A tyrosine projecting from a loop marks the site studied here on a cysteine-rich VLP domain-containing protein from Rhodobacterales. The binder is a helical miniprotein of 82 residues. All structures and effects on binding are computed predictions, not measurements.

Target sequence: MTHAAQPRLANALPVRNVPQEALLRLDLEPFHVAAEPQLSACPMGETGICRNPFCSARFVPVRPHQLYCSAACRKSDDQEFRAVGLRAAPALLAWQMGRYAPKGTALADLSRAGRNYYSALAAQWLRDRRRRMHLAEELR

Starting binder: MPIRGFTDEEIDELIAAAREYKRLAKAGDYQGAYNVMSGAEQVLIKKGFLDYIDSFIEEVKDNVDNAEEVFRRFLNRFRKRR

Predicted complex (target, then binder):
């Protein structure tokens, strides 16, 4: 009887664990830490207004740096930041790869394309966040 | 961040970086050129020159054969008085 073979049959598993030395290492602090003085002087959003654009509800912060009226709004906006960030990342990396490449090289051209793409993406994103904030105000 | 001037020693170190950048860039060693210039850029940022960085880097990239002179012209504008 070969009925005991069922424990050996497993779904296809990830081929391997990533060793510690191969993991992503970023020593730079998150932006909200690194730029804390600038953000304190000029916040990216108004105190007491939910930073989730389509929400934009007024709320009473329970902490000085509370940006969202609820965990749901924070999670929604975090998902948006992740989606836009994933789209931006290749352009930022291309920009850096050729940042110092001599003018006229293909690498310098790639770097310029990366910089230009990110600039256009960021401008579109800011404009779209503002559009949704104004829509929320209109629908109230 | 306030702009701070350069000592003679700091200028000498940055000129050496310009010379090495020229050598590496002309040899097609763009990873090596990146390492040298990113280090030089960080020094300039720490000195308070963030607003000048983009135009300075573009001038260096456009004038690789004259990279030392581009650096000298920039750094001498901000040399500390003696």

The tyrosine is target Y100; all residues numbered 96 or higher belong to the target, and the rest to the binder. Initially, Y34, M37, S38, I57 and K61 surround Y100, while E41 hydrogen-bonds to its side chain and Y21 to its backbone. Acidic binder residues pair with nearby R99, K103 and R115. Each variant is made from the parent sequence, meaning the best design up to that point.

The first variant is M37L+K61R. M37 rests against Y100, while K61 lies along R99, Y100 and A101 and hydrogen-bonds to the backbones of R99 and K103. If these mutations are made, predicted binding goes down. No reliable binding mode emerges, so the cause is uncertain, though branched leucine or the broader tip of arginine may fit the loop poorly. The starting design remains the parent.

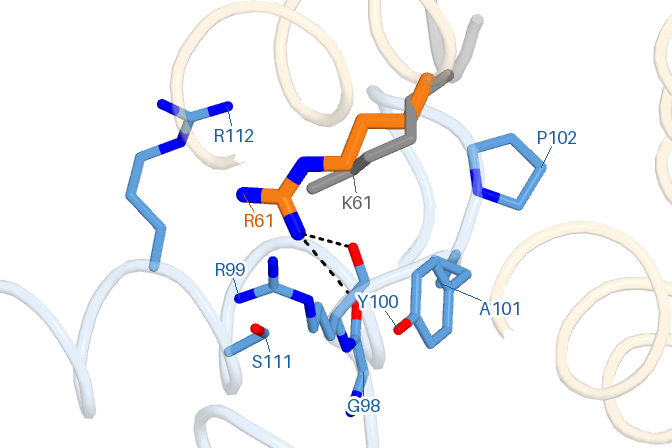
K61R beside target G98 to P102, S111 and R112, with the old side chain gray, the new one orange and target residues blue. Here and below, any dashes link polar atoms that lie close in one sampled model; the text counts only contacts that most of the models share.

A33W+L50K changes positions in helices 2 and 3 that have no persistent contact with the target. Once it is made, the modelled interaction is strengthened. W33 reaches Y100, A101 and P102, although A25 and Y30 lose contact with P102, and K61 with Y100. K50 stays clear of the target, so the broad indole covering the loop is the likelier cause, but neither mutation is tested alone. Both are carried forward.

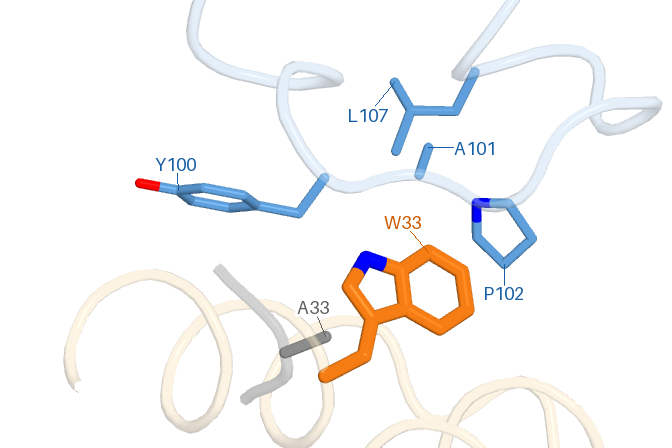
A33W with target Y100, A101, P102 and L107.

I57Q+D62W replaces two residues of helix 3, which touch Y100 and K103 respectively. When introduced, the pair severely impairs predicted binding, and it is discarded. The binder cannot be placed with confidence. Plausibly, glutamine is too polar beside the tyrosine ring, and tryptophan removes a negative charge that suits the target lysine.

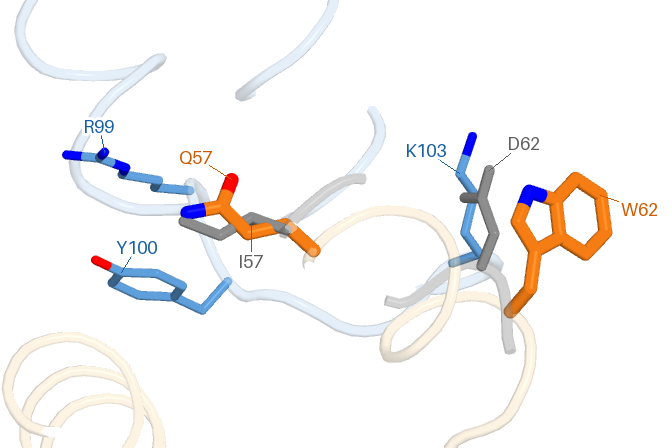
I57Q+D62W near target R99, Y100 and K103.

A25I+S38F enlarges A25, which only grazes P102, and S38, which sits against Y100. In summary, the prediction is an improvement. I25 now packs against P102 and F38 against Y100. Nearby, W33 trades P102 for L107, and Y34 gains packing with Q96 and M97. Wider nonpolar coverage of the loop and its flanking helices probably accounts for the gain, and both mutations join the parent sequence.

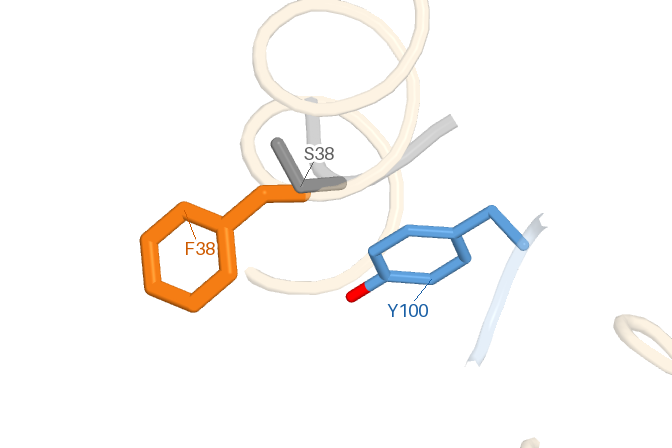
S38F beside target Y100.

In A27E+F38S+F49L+I57V, the original F38 and I57 contact Y100, whereas A27 and F49 lie outside the interface. Relative to the parent sequence, this variant is predicted to be a roughly equivalent binder. S38 and V57 still meet Y100, though Y34 loses its hydrogen bond to Q96. Smaller side chains thus seem tolerable at 38 and 57 in this combination, which cautions against crediting the preceding gain to F38 alone. The parent is retained.

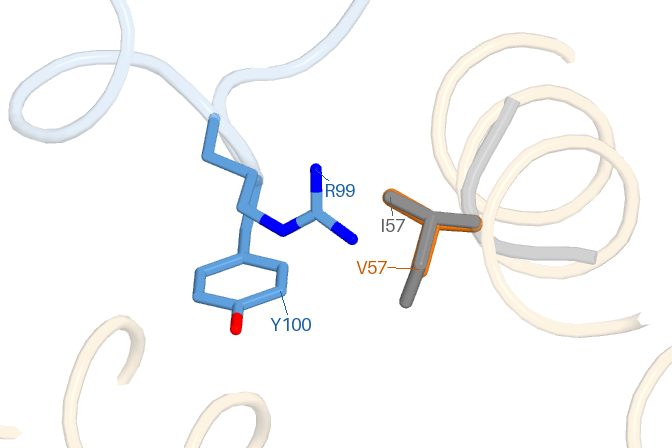
I57V with target R99 and Y100.

Y34M+K61L alters Y34, which hydrogen-bonds to Q96 and lies against Q96, M97 and Y100, together with the lysine that runs along the loop. For this pair, the computed verdict is strongly unfavorable. M34 touches only Y100. L61 keeps Y100, A101 and the main-chain bond to K103, but loses R99. Neither replacement can donate a side-chain hydrogen bond, suggesting that nonpolar contact alone is insufficient at one or both positions.

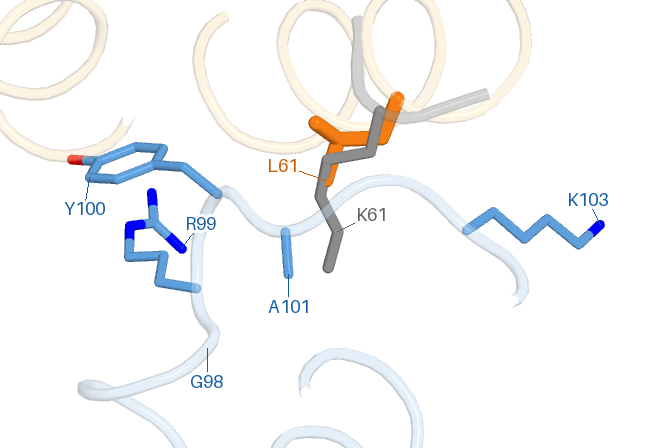
K61L with target G98 to A101 and K103.

I25V+E41Y+K61I+D62P changes K61 again, along with I25 on P102, D62 on K103, and E41, which forms a salt bridge with R99 and a hydrogen bond with Y100. If all four mutations are made, expected binding drops sharply. There is no dependable model of the complex to explain this. Three charges disappear from the interface, and proline may distort helix 3 next to the main-chain bond with K103.

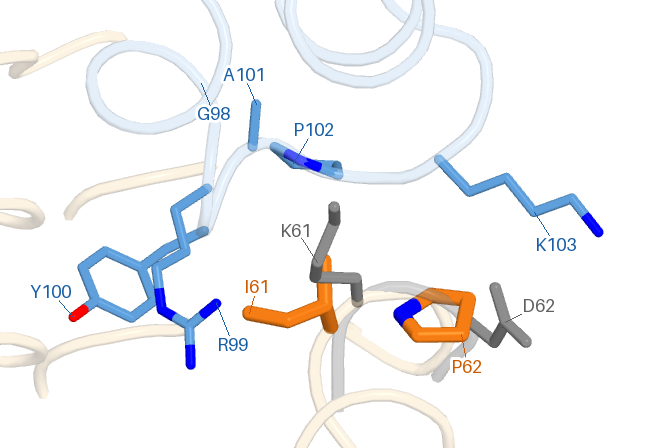
K61I+D62P overlaid on the parent's pose, beside target G98 to K103.

W33I+F38S removes two aromatic rings: W33 spans Y100, A101 and L107, and F38 adjoins Y100. Once both are replaced, the predicted interaction is badly undermined. I33 and S38 touch only Y100. In addition, Y30 loses a hydrogen bond that it makes to the M97 backbone in the parent, and Y34 loses its packing on M97. Because F38S was tolerated in another combination, suspicion falls mainly on isoleucine lacking the reach of tryptophan.

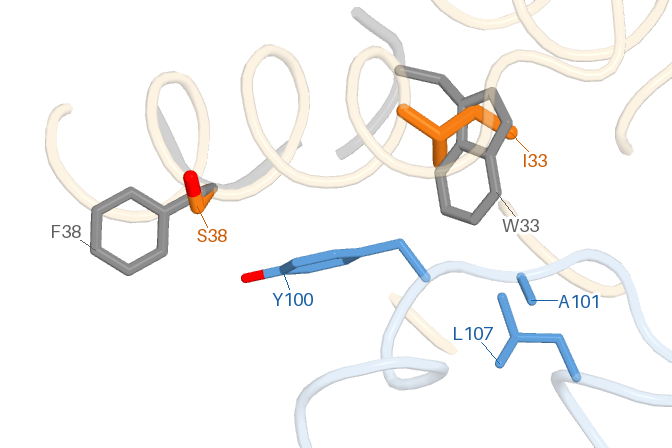
W33I+F38S with target Y100, A101 and L107.

W33L+E41D+I57V+E69D replaces the same tryptophan and shortens E41 (on R99 and Y100), I57 (on Y100) and E69 (away from the target). When introduced together, these mutations greatly impair modelled binding. D41 preserves the salt bridge and hydrogen bond, and V57 still meets Y100, but L33 merely brushes the loop. The Y30 and Y34 contacts with M97 vanish again, and F38 leaves Y100. The repeated pattern suggests that W33 also helps seat its neighbors on helix 2.

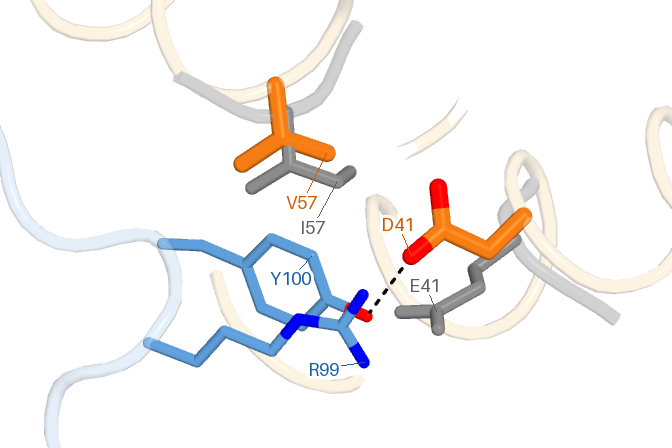
E41D+I57V beside target R99 and Y100.

F38S+E41Q+D54L+I57M affects both acids that pair with R99, namely E41 and D54, and two residues flanking Y100. The predicted result, in summary, is a major setback. The variant has no well-defined position on the target. Leaving R99 without a countercharge is a reasonable explanation, although it cannot be separated from the changes around the tyrosine.

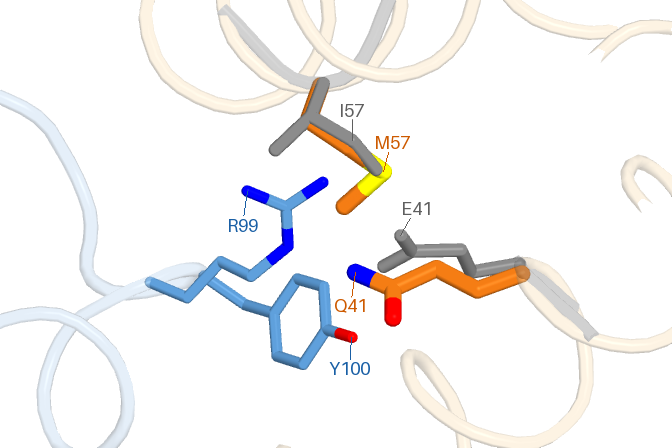
E41Q+I57M superimposed on the parent's pose, with target R99 and Y100.

In E13A+Y30D+F38E+I53D, the original Y30 bonds to the M97 backbone and leans on L107, F38 contacts Y100, I53 skims R99, and E13 has no target partner. Relative to the parent sequence, the variant is computed to be a much poorer binder. D30 loses both contacts, and Y34 no longer packs against Q96. E38 remains against Y100, while D53 only grazes R115. Added acids evidently do not compensate, even at this basic site, perhaps because they replace nonpolar surface without forming new salt bridges.

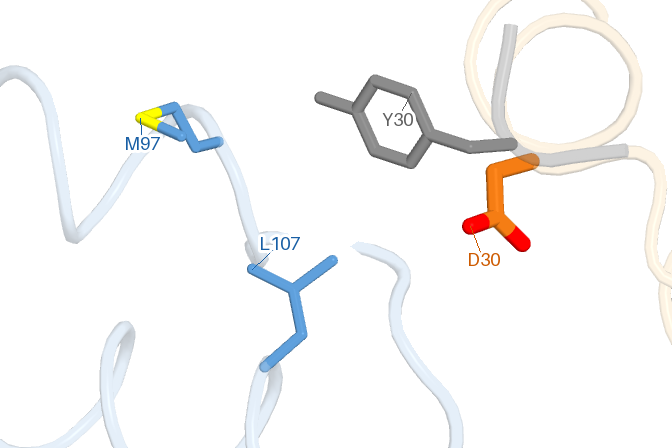
Y30D with target M97 and L107.

Y21R+M37V changes two partners of Y100: Y21 hydrogen-bonds to its backbone, and M37 packs against it. Here the verdict on predicted binding is strongly unfavorable. No trustworthy arrangement of the two proteins is found. Arginine may be unwelcome beside an already positive loop, and valine is both shorter than methionine and less suited to a helix.

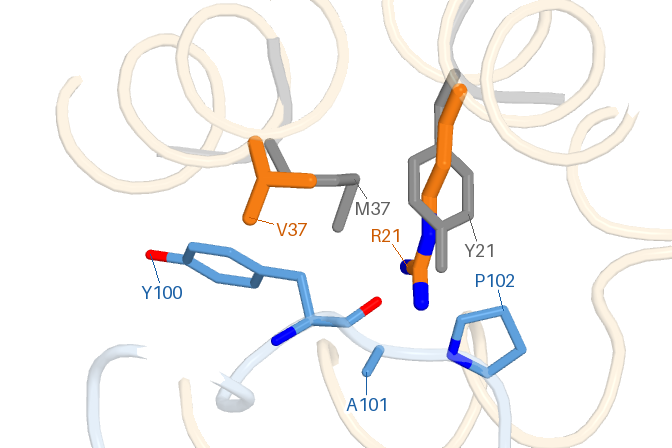
Y21R+M37V placed on the parent's pose, near target Y100, A101 and P102.

Y30F+E41W modifies the tyrosine that contacts M97 and L107 and the glutamate that links R99 and Y100. If these mutations are made, computed binding falls steeply. The new contacts cannot be assigned reliably. Phenylalanine lacks the hydroxyl presumably used to bond with M97, while tryptophan removes a charge and may crowd Y100; either could contribute.

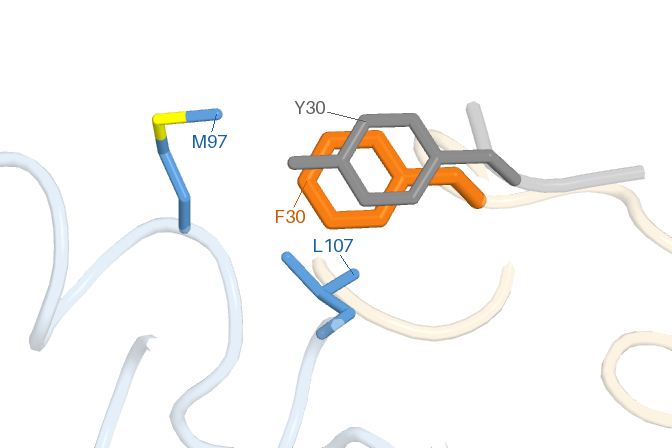
Y30F beside target M97 and L107.

Y21W+E41V replaces both residues that hydrogen-bond to Y100, one of which, E41, also pairs with R99. Once it is made, the expected interaction is greatly weakened. W21 hardly reaches Y100, and V41 packs against it with no polar bond. Y34 also loses its hold on Q96 and M97. These wider losses suggest that the polar contacts around Y100 help orient the binder as a whole.

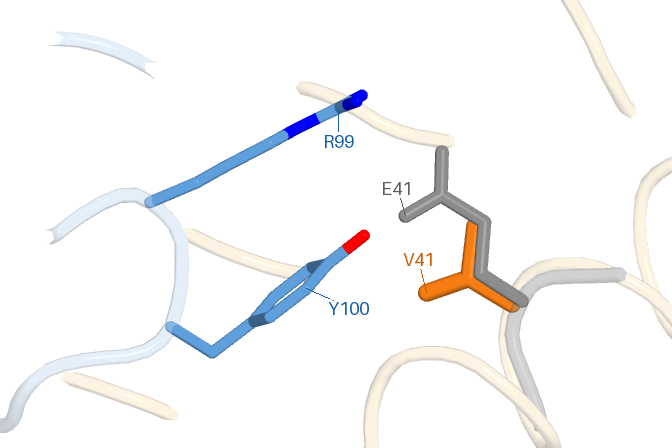
E41V with target R99 and Y100.

Y21H+I57D again changes the partner of the Y100 backbone, now with the isoleucine that lies against that tyrosine. When introduced, it severely impairs predicted binding, and the binder adopts no convincing placement. Histidine may be too short to preserve the hydrogen bond, and aspartate would be costly to bury. Position 57 appears to accept valine more readily than polar residues, although none of these mutations is isolated.

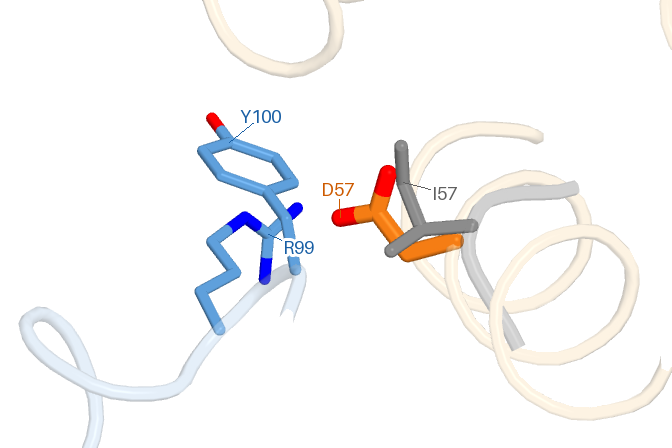
I57D overlaid on the parent's pose, beside target R99 and Y100.

G5L+L14F+I53V+A67V involves I53, which lightly touches R99, and three residues without lasting target contacts, located in the N-terminal loop, helix 1 and helix 4. The computed outcome, in summary, is an improvement. V53 still only skims R99, and the others remain off the interface, so contacts do not explain the gain. Better packing within the binder is one possibility. All four mutations enter the parent sequence.

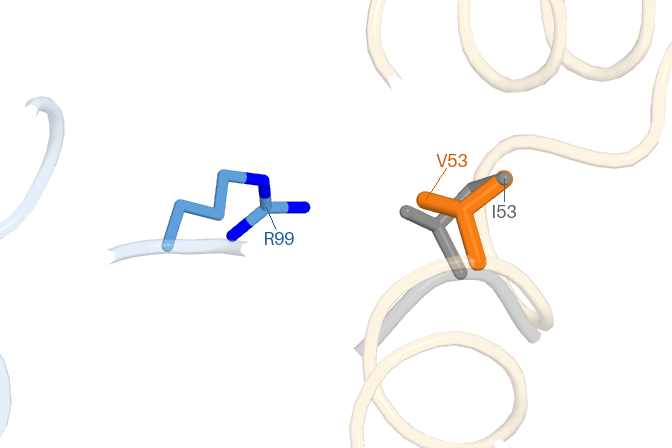
I53V near target R99.

In Y34Q+F38V+V53E+V64L, the original Y34 hydrogen-bonds to the side chain and backbone of Q96 and rests on M97 and Y100. F38 contacts Y100, V53 brushes R99, and V64 sits against P102. Relative to the parent sequence, the variant is predicted to be a far poorer binder, and it is not kept. Its binding mode is unresolved. As with Y34M, losing the ring at 34 may matter, but three other mutations accompany it.

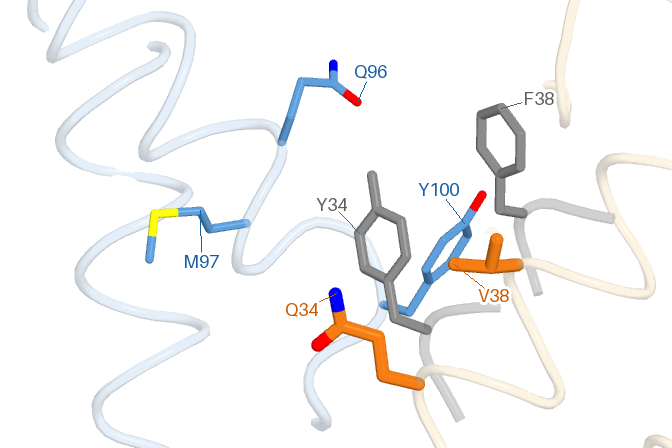
Y34Q+F38V with target Q96, M97 and Y100.

The best design overall is G5L+L14F+A25I+A33W+S38F+L50K+I53V+A67V. It is predicted to bind far better than the starting binder, and its interface is modelled with confidence.

Final binder: MPIRLFTDEEIDEFIAAAREYKRLIKAGDYQGWYNVMFGAEQVLIKKGFKDYVDSFIEEVKDNVDNVEEVFRRFLNRFRKRR

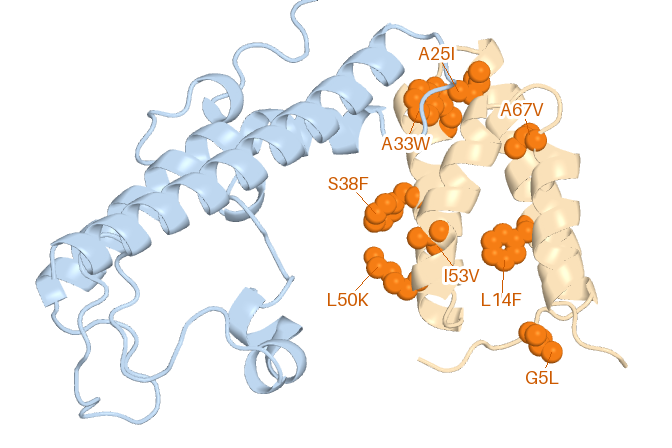
The final complex, with the target pale blue, the binder pale orange and side chains that differ from the start as orange spheres.

The predictions favor a binder that encloses target Y100 in nonpolar side chains while satisfying its hydrogen bonds. W33, Y34, M37, F38 and I57 form the enclosure, with some apparent latitude in size at 38 and 57, and Y21 and E41 supply the bonds. A large aromatic at 33 extends coverage to A101 and L107, tyrosines at 30 and 34 bond to M97 and Q96, and aliphatic residues at 25 and 64 cover P102. At the charged edge, the favored arrangement has acids at 41 and 54 for R99, an acid at 62 for K103, and lysine at 61 along the loop backbone.

Since every variant combines mutations, these preferences for individual positions remain inferences. Within that limit, the predictions argue against shrinking W33, replacing the hydrogen-bonding tyrosines or K61, neutralizing the partners of R99, and placing charges in the nonpolar lining around Y100.